# Reshaping a nanobody against ribosomal protein uS17

The starting design is a nanobody modelled against strands, loops and the C-terminal tail of small ribosomal subunit protein uS17 from Desulfosudis oleivorans.

Target: MKTRGLKRQFEGTVVSDKMDKTVIVAVERLVKHQEYKKYVRRTAKFAAHDEQNQCAVGDKVIITESRPLSRTKHWRVVNVVEKAV

Starting nanobody: EVQLVESGGGLVQAGGSLRLSCAASGRTFGILNMGWFRQAPGKERTFVARINFRKGIIYYADSVKGRFTISRDNAKNTVYLQMNSLKPEDTAIYYCAAIAALEEYEFEEYWGQGTQVTVSS

The two are predicted to dock like this:
């Protein structure tokens, strides 16, 4: 049996707000390439719960890993760090 | 290709009112948000108000809440900012801005040229 004890948080940009109470957040990370000592950009998209429908495309948000809110949604919006237009 | 044109700025006495308009043209079908920012002399541009087109959610900066009202006329692709109870600290260039979809997970920001609002005491 596997136990989940850690919650991860990411800062990302909302790239879709089409769904009710759900946003798609793009998270970019700079990952240091060990061989060349250069940073490489990596992007992942996450479906995150937005209970208040407060997010809009372009917003910078923090999402946190959470217990399953649905079969496919394991993230939720913690706050909006920077509002876009 | 979205173009934004602000109007309605001017000189007004403290306590007065102004209504700003922002008309969007071009590929307006993809607009997701429109809003207002302002820049006072010597300061950074700051958020004023936003309306989300899909969900209808409106946000105001705390400094303008209760005094300013953002509204939208869908038929004309126009957003308005009704500014009441104006104060000298509201003096700034007001910029209209929009977020428009390019593709499923891509968007672009568009900015107007700005309109000056001056509030005298």
């Amino acid at each position: 049996m596997k136990t989940r004890g850690l919650k991860r948080q990411f800062e990302g940009t909302v790239v879709s707000d089409k769904m009710d109470k759900t946003v798609i957040v793009a998270v970019e990370r700079l990952v240091k390439h060990q061989e060349y000592k250069k940073y490489v950009r990596r992007t992942a998209k996450f479906a995150a719960h937005d209970e208040q429908n407060q997010c809009a495309v372009g917003d910078k948000v923090i999402i946190t890993e959470s217990r399953p809110l649905s079969r496919t949604k394991h993230w939720r919006v913690v706050n909006v760090v920077e509002k876009a237009v | 290709e979205v173009q934004l044109v602000e109007s309605g700025g001017g000189l007004v006495q403290a306590g007065g009112s102004l209504r700003l308009s922002c008309a969007a043209s071009g590929r307006t079908f993809g607009i997701l948000n429109m809003g207002w920012f302002r820049q006072a002399p010597g300061k950074e541009r700051t958020f004023v108000a936003r309306i989300n087109f899909r969900k209808g959610i409106i946000y105001y900066a705390d400094s303008v809440k209760g005094r300013f009202t953002i509204s939208r006329d869908n038929a004309k692709n126009t957003v308005y900012l009704q500014m009441n109870s104006l104060k000298p600290e509201d003096t700034a260039i007001y910029y209209c801005a929009a977020i428009a979809a390019l593709e499923e997970y891509e968007f672009e920001e568009y900015w107007g040229q700005g309109t000056q609002v001056t509030v005298s005491s």

All structures and binding outcomes here come from computation, not experiment. Numbering is sequential along each chain, and residues are the nanobody's unless assigned to the target.

The target's tail, Lys83 to Val85, rests against Phe37, Phe47, Tyr59, Ala97 and Ile99. In CDR2, Arg50 forms a salt bridge with target Asp59, while Asn52, Arg54 and Lys55 gather around target Asp17. In CDR3, Tyr105 and Phe107 lie against the strands.

## Round 1: Lys55Arg, Tyr105Asp, Phe107Trp

Arginine in place of Lys55, aspartate in place of Tyr105 and tryptophan in place of Phe107 are predicted to weaken binding. No reliable pose emerges, but Tyr105 originally covers target Val15 and Ile24, a greasy patch that probably suits aspartate poorly.

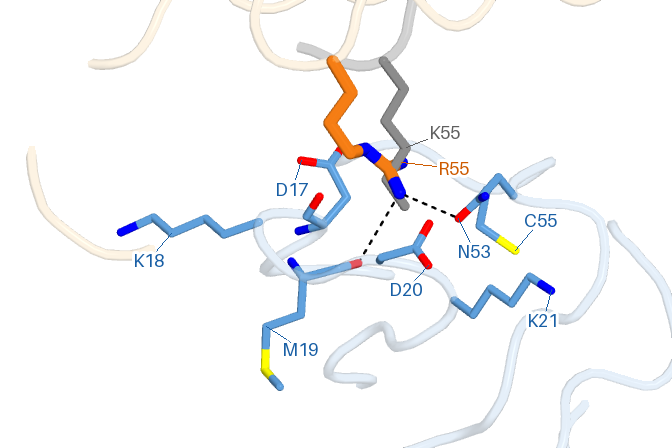
Lys55Arg near target Asp17 and Asn53, with the old side chain gray, the new one orange and target residues blue. Throughout, dashed lines are the polar contacts of just the one model drawn; the discussion ignores those that don't recur across predictions.

## Round 2: Arg50Gln, Arg54Lys, Lys55Tyr

With glutamine in place of Arg50, lysine in place of Arg54 and tyrosine in place of Lys55, predicted binding weakens sharply. The new contacts are uncertain, though neutral glutamine cannot keep the salt bridge to target Asp59.

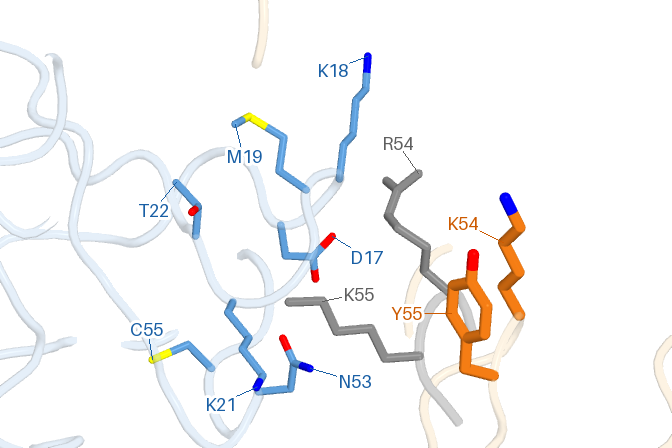
Lys55Tyr and Arg54Lys, laid onto the earlier pose, near target Asp17 and Lys18.

## Round 3: Gly30Ser, Asn33Thr, Asn52Arg

Serine in place of Gly30, threonine in place of Asn33 and arginine in place of Asn52 are predicted to strengthen binding. Asn52 offers only a hydrogen bond to target Asp17. The longer, charged arginine forms a salt bridge there, lies against target Ala56 and hydrogen-bonds to the target backbone at Asp17, Asn53 and Cys55.

Thr33 keeps touching target Val85 but loses the backbone bond to target Val57, and position 30 stays out of steady contact. Phe47 gains contact with target Val85, while Arg54 loses its salt bridge and Lys55 its packing against target Asn53. Arg52 plausibly outweighs these losses, though it is not tested alone. All three changes carry forward.

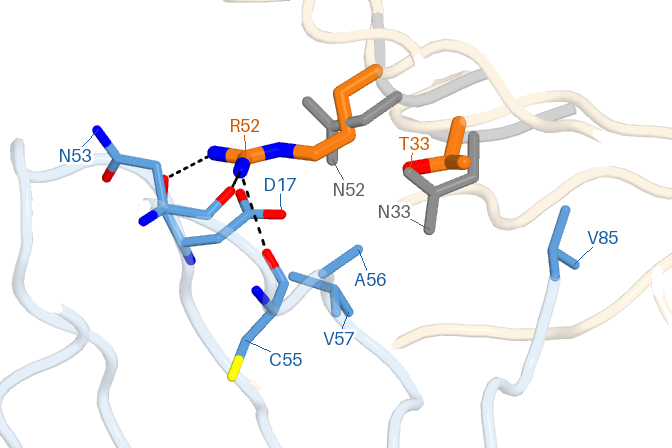
Asn52Arg and Asn33Thr with target Asp17, Asn53, Val57 and Val85.

## Round 4: Arg52Lys, Tyr105Met, Phe107Leu

Lysine in place of Arg52, methionine in place of Tyr105 and leucine in place of Phe107 are predicted to weaken binding greatly against the best design so far. The pose is unresolved. Lysine keeps the charge but may not reproduce arginine's spread of hydrogen bonds, and both rings on the strands are gone.

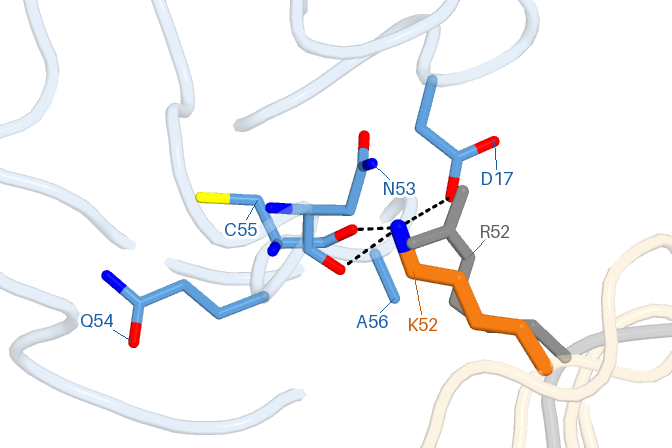
Arg52Lys beside target Asp17, Asn53 and Cys55.

## Round 5: Arg54Lys, Tyr105Arg, Phe107Leu

Putting lysine in place of Arg54, arginine in place of Tyr105 and leucine in place of Phe107 makes predicted binding much weaker. No dependable structure results, but Arg105 could be repelled by target Lys45, which the tyrosine lies against.

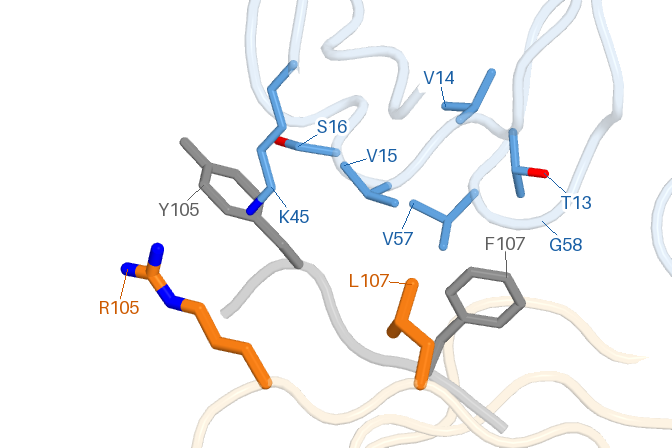
Phe107Leu and Tyr105Arg near target Thr13, Val15, Lys45 and Val57.

## Round 6: Met34Phe, Tyr59Arg, Ile99Pro

Phenylalanine in place of Met34, arginine in place of Tyr59 and proline in place of Ile99 bring a large predicted loss of binding. Without a trustworthy pose, the suspects are a positive charge beside target Lys83 and the loss of isoleucine's fit against target Val57 and Val85.

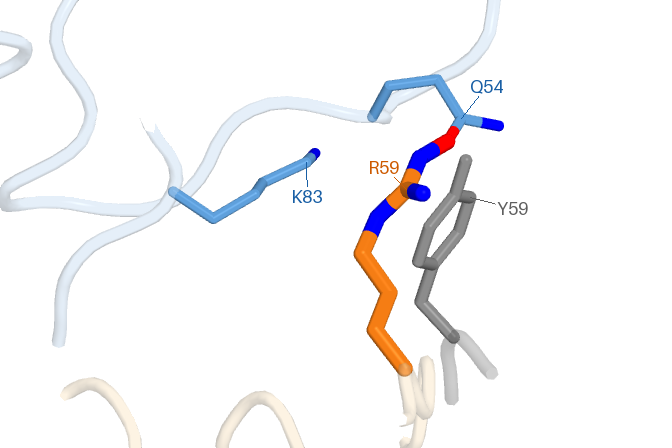
Tyr59Arg with target Gln54 and Lys83.

## Round 7: Leu32Ser, Tyr105Trp, Glu109Lys

Serine in place of Leu32, tryptophan in place of Tyr105 and lysine in place of Glu109 leave predicted binding about the same. Tryptophan covers the same patch as tyrosine. Lys109 gains a hydrogen bond to the backbone of target Ala84, while the small Ser32 nearly loses contact with target Val57. These effects may cancel, and the changes are not kept.

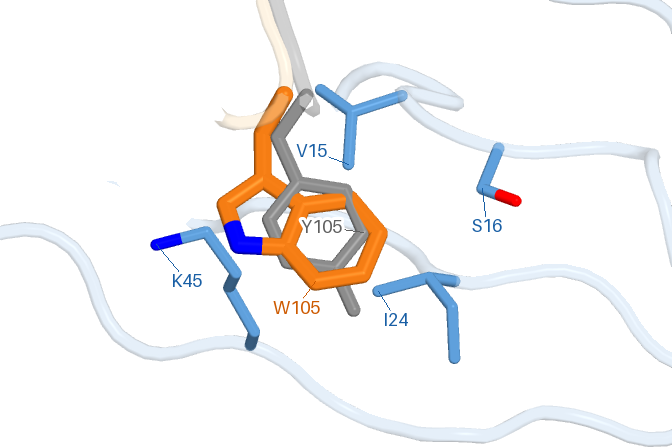
Tyr105Trp with target Val15, Ser16, Ile24 and Lys45.

## Round 8: Arg52Ser, Arg54Asp, Ala98Ile

With serine in place of Arg52, aspartate in place of Arg54 and isoleucine in place of Ala98, binding is predicted to weaken severely. The variant cannot be placed reliably, but removing positive charges and adding a negative one near target Asp17 is probably costly.

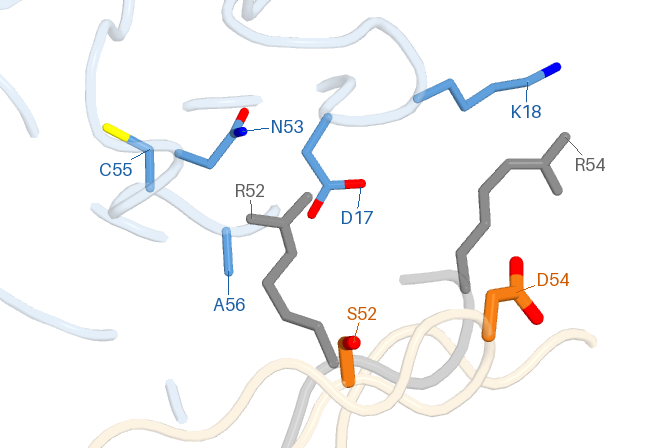
Arg52Ser and Arg54Asp, overlaid on the earlier pose, near target Asp17 and Lys18.

## Round 9: Lys55Asp, Ile57Ser, Ile99Val

Aspartate in place of Lys55, serine in place of Ile57 and valine in place of Ile99 are predicted to weaken binding. Lys55's bond to the backbone of target Met19 disappears, and Ser57 only grazes target Asn53, where isoleucine packs. Val99 still meets target Val57 and Val85.

Nearby, Arg52 trades one hydrogen bond for another and Arg54 gains one, while Phe47 and Arg50 lose some packing against the tail. The cost may therefore be spread across several positions.

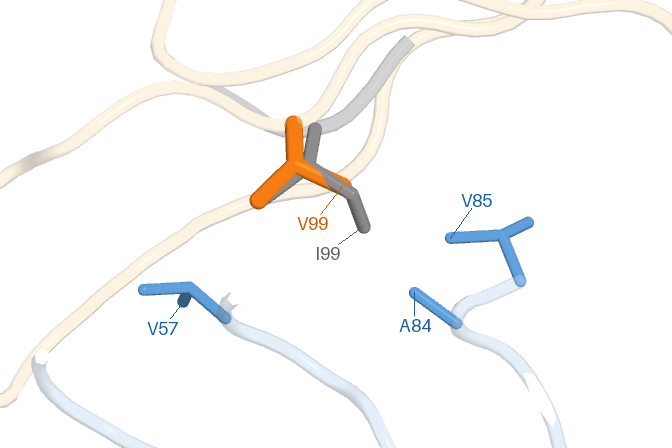
Ile99Val with target Val57, Ala84 and Val85.

## Round 10: Lys55Arg, Ala97Leu, Ala98Val

Arginine in place of Lys55, leucine in place of Ala97 and valine in place of Ala98 weaken predicted binding substantially. Both alanines lie near target Val85, so larger residues may crowd the tail, although there is no firm pose to confirm it.

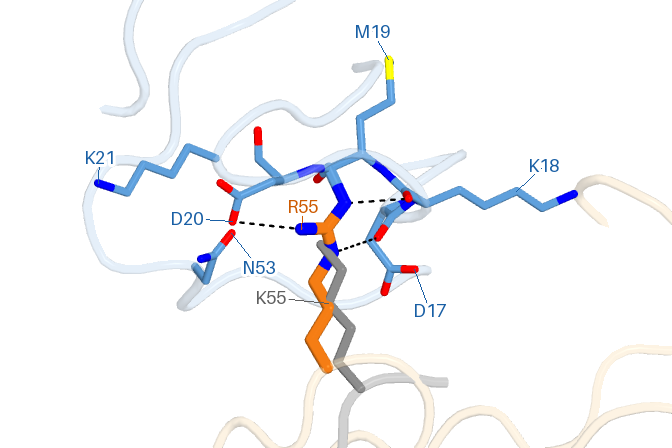
Lys55Arg near target Asp17, Met19 and Asp20.

## Round 11: Arg50Gly, Arg54Tyr, Phe107Trp

Given glycine in place of Arg50, tyrosine in place of Arg54 and tryptophan in place of Phe107, predicted binding falls steeply. The new arrangement is unclear, but glycine has no side chain to replace Arg50's links to target Gln54, Asp59 and Val85.

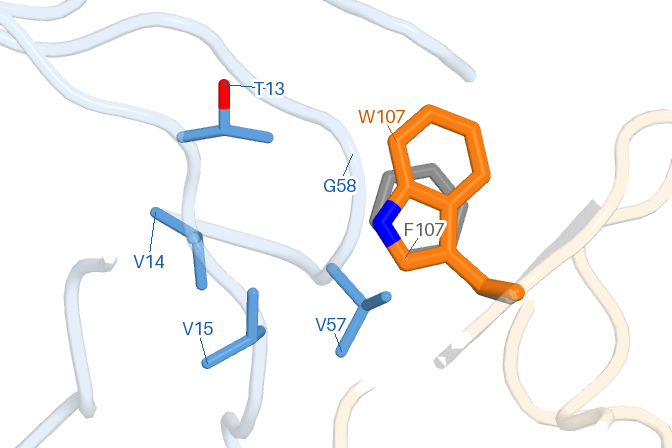
Phe107Trp beside target Thr13, Val57 and Gly58.

## Round 12: Lys55Asn, Ile57Thr, Tyr105Pro

Asparagine in place of Lys55, threonine in place of Ile57 and proline in place of Tyr105 are predicted to weaken binding greatly. The model settles on no clear pose. Proline lacks tyrosine's broad face for the strands and may also distort CDR3.

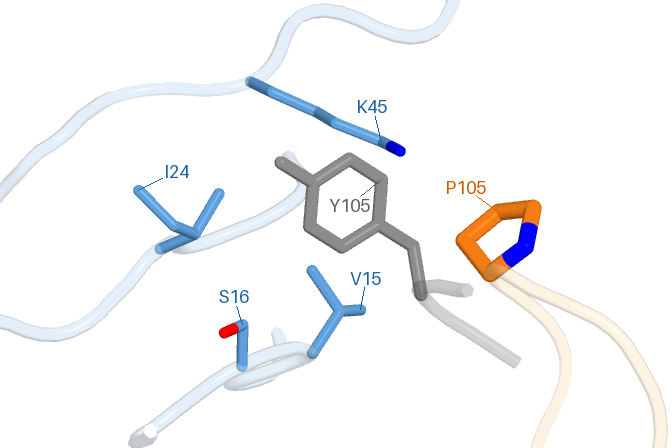
Tyr105Pro near target Val15, Ile24 and Lys45.

## Round 13: Gly35Phe, Ile99Ala, Tyr105Arg

With phenylalanine in place of Gly35, alanine in place of Ile99 and arginine in place of Tyr105, far weaker binding is expected. The contacts are undetermined, but adding bulk at 35 and removing it at 99 could spoil the fit around target Val85.

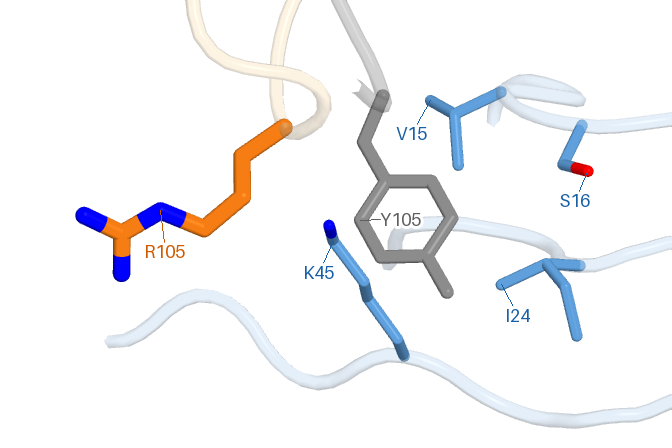
Tyr105Arg near target Val15, Ile24 and Lys45.

## Round 14: Ile57Phe, Ala98Val, Tyr105Met

Phenylalanine in place of Ile57, valine in place of Ala98 and methionine in place of Tyr105 sharply weaken predicted binding. No credible pose explains why. As in round 4, a flexible hydrophobic chain may be a poor substitute for the ring at 105.

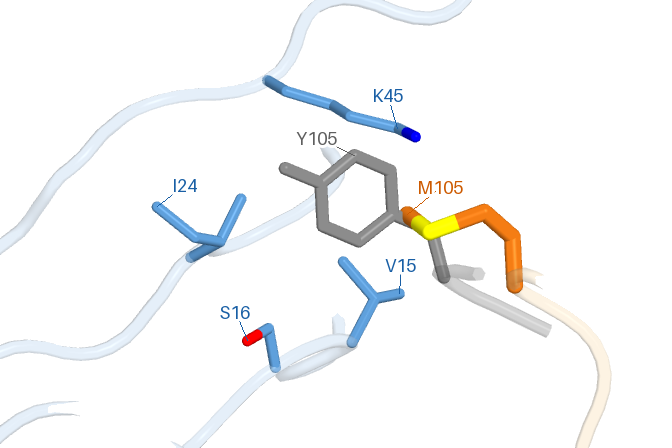
Tyr105Met with target Val15, Ser16 and Ile24.

## Round 15: Arg52Pro, Lys55Ile, Tyr105Lys

Putting proline in place of Arg52, isoleucine in place of Lys55 and lysine in place of Tyr105 is predicted to weaken binding severely. Placement is uncertain, but neither new CDR2 side chain can donate hydrogen bonds to the target's Asp17 loop as the old ones do.

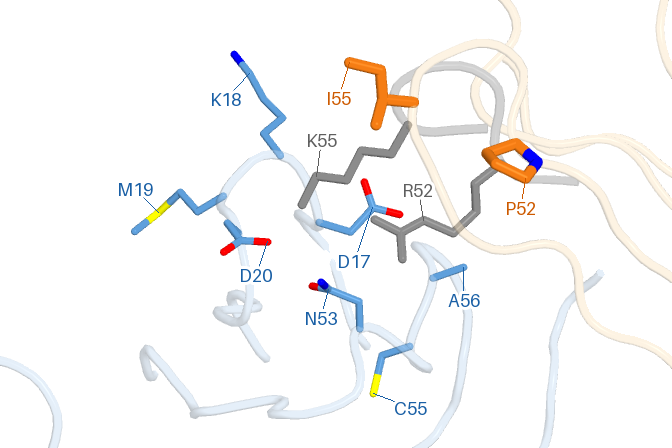
Arg52Pro and Lys55Ile, laid onto the earlier pose, near target Asp17, Met19 and Asn53.

## Round 16: Arg50Tyr, Ala98Ser, Phe107Ile

Tyrosine in place of Arg50, serine in place of Ala98 and isoleucine in place of Phe107 give much weaker predicted binding. The geometry is unreliable, though losing the charge facing target Asp59 and the ring over target Gly58 could both matter.

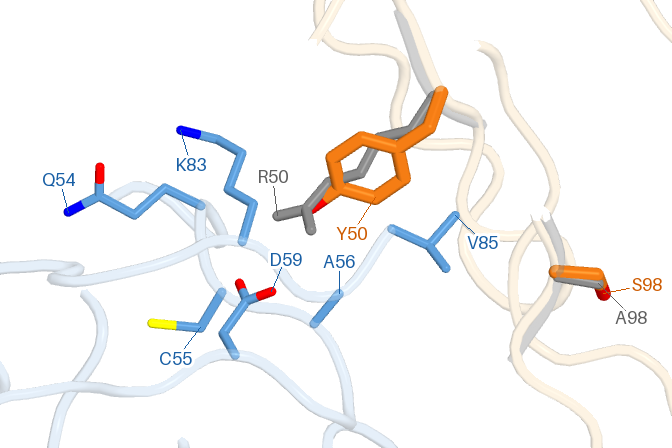
Arg50Tyr and Ala98Ser, overlaid on the earlier pose, near target Asp59, Lys83 and Val85.

## Round 17: Tyr59Phe, Tyr105Phe, Glu109Arg

Phenylalanine in place of both Tyr59 and Tyr105, with arginine in place of Glu109, is predicted to strengthen binding greatly. Both rings keep their packing partners, so the hydroxyls appear dispensable. Where Glu109 only brushes target Ala84, arginine hydrogen-bonds to that residue's backbone and rests against target Val85.

A positive charge may suit the target's C-terminus, and the added packing is absent with lysine in round 7. Still, no variant separates these three changes, and all are kept.

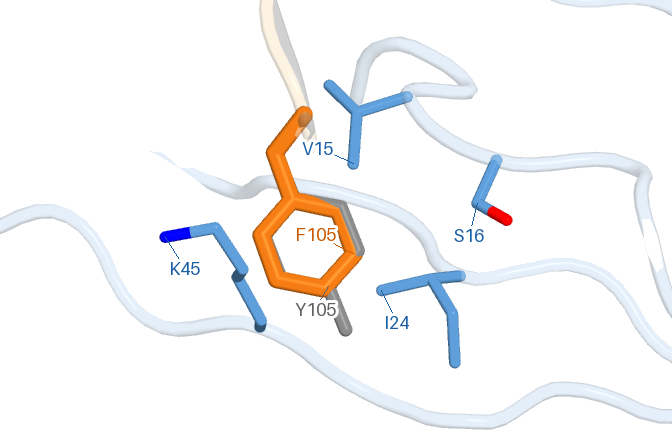
Tyr105Phe with target Val15, Ser16, Ile24 and Lys45.

## The resulting design

The best design overall combines rounds 3 and 17. It is predicted to bind far more strongly than the start, with moderate confidence in the modelled interface.

Final nanobody: EVQLVESGGGLVQAGGSLRLSCAASGRTFSILTMGWFRQAPGKERTFVARIRFRKGIIFYADSVKGRFTISRDNAKNTVYLQMNSLKPEDTAIYYCAAIAALEEFEFERYWGQGTQVTVSS

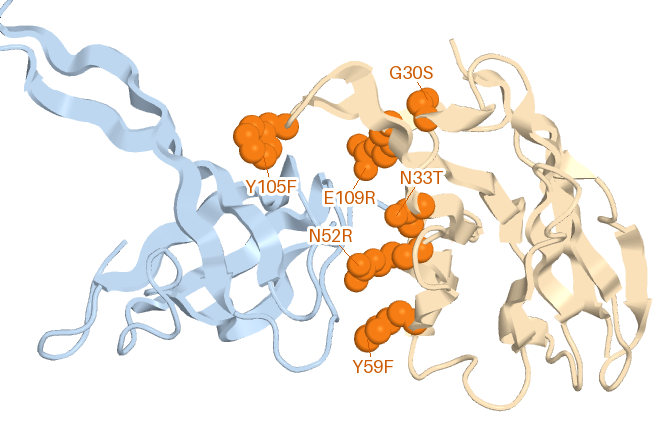
The final complex, with the target pale blue, the nanobody pale orange and side chains that differ from the start as orange spheres.

## What this target wants

The predictions favor arginines that reach the target's acids and backbone: Arg50 at target Asp59, Arg52 at target Asp17 and Arg109 at the tail. Lys55 adds a salt bridge to target Asp20 in the final model.

They also favor aromatic rings at 105 and 107 against the strands, Leu32 beside target Val57, and a hydrophobic cradle for the tail made of Phe37, Phe47, Phe59, Ala97 and Ile99.

They disfavor replacing Arg50 or Arg52, putting acids at 54 or 55, using nonaromatic residues at 105 or 107, and adding bulk at 35, 97 or 98. Tryptophan at 107 also appears only in variants predicted to bind more weakly. Because every change comes with others, each of these preferences remains an inference.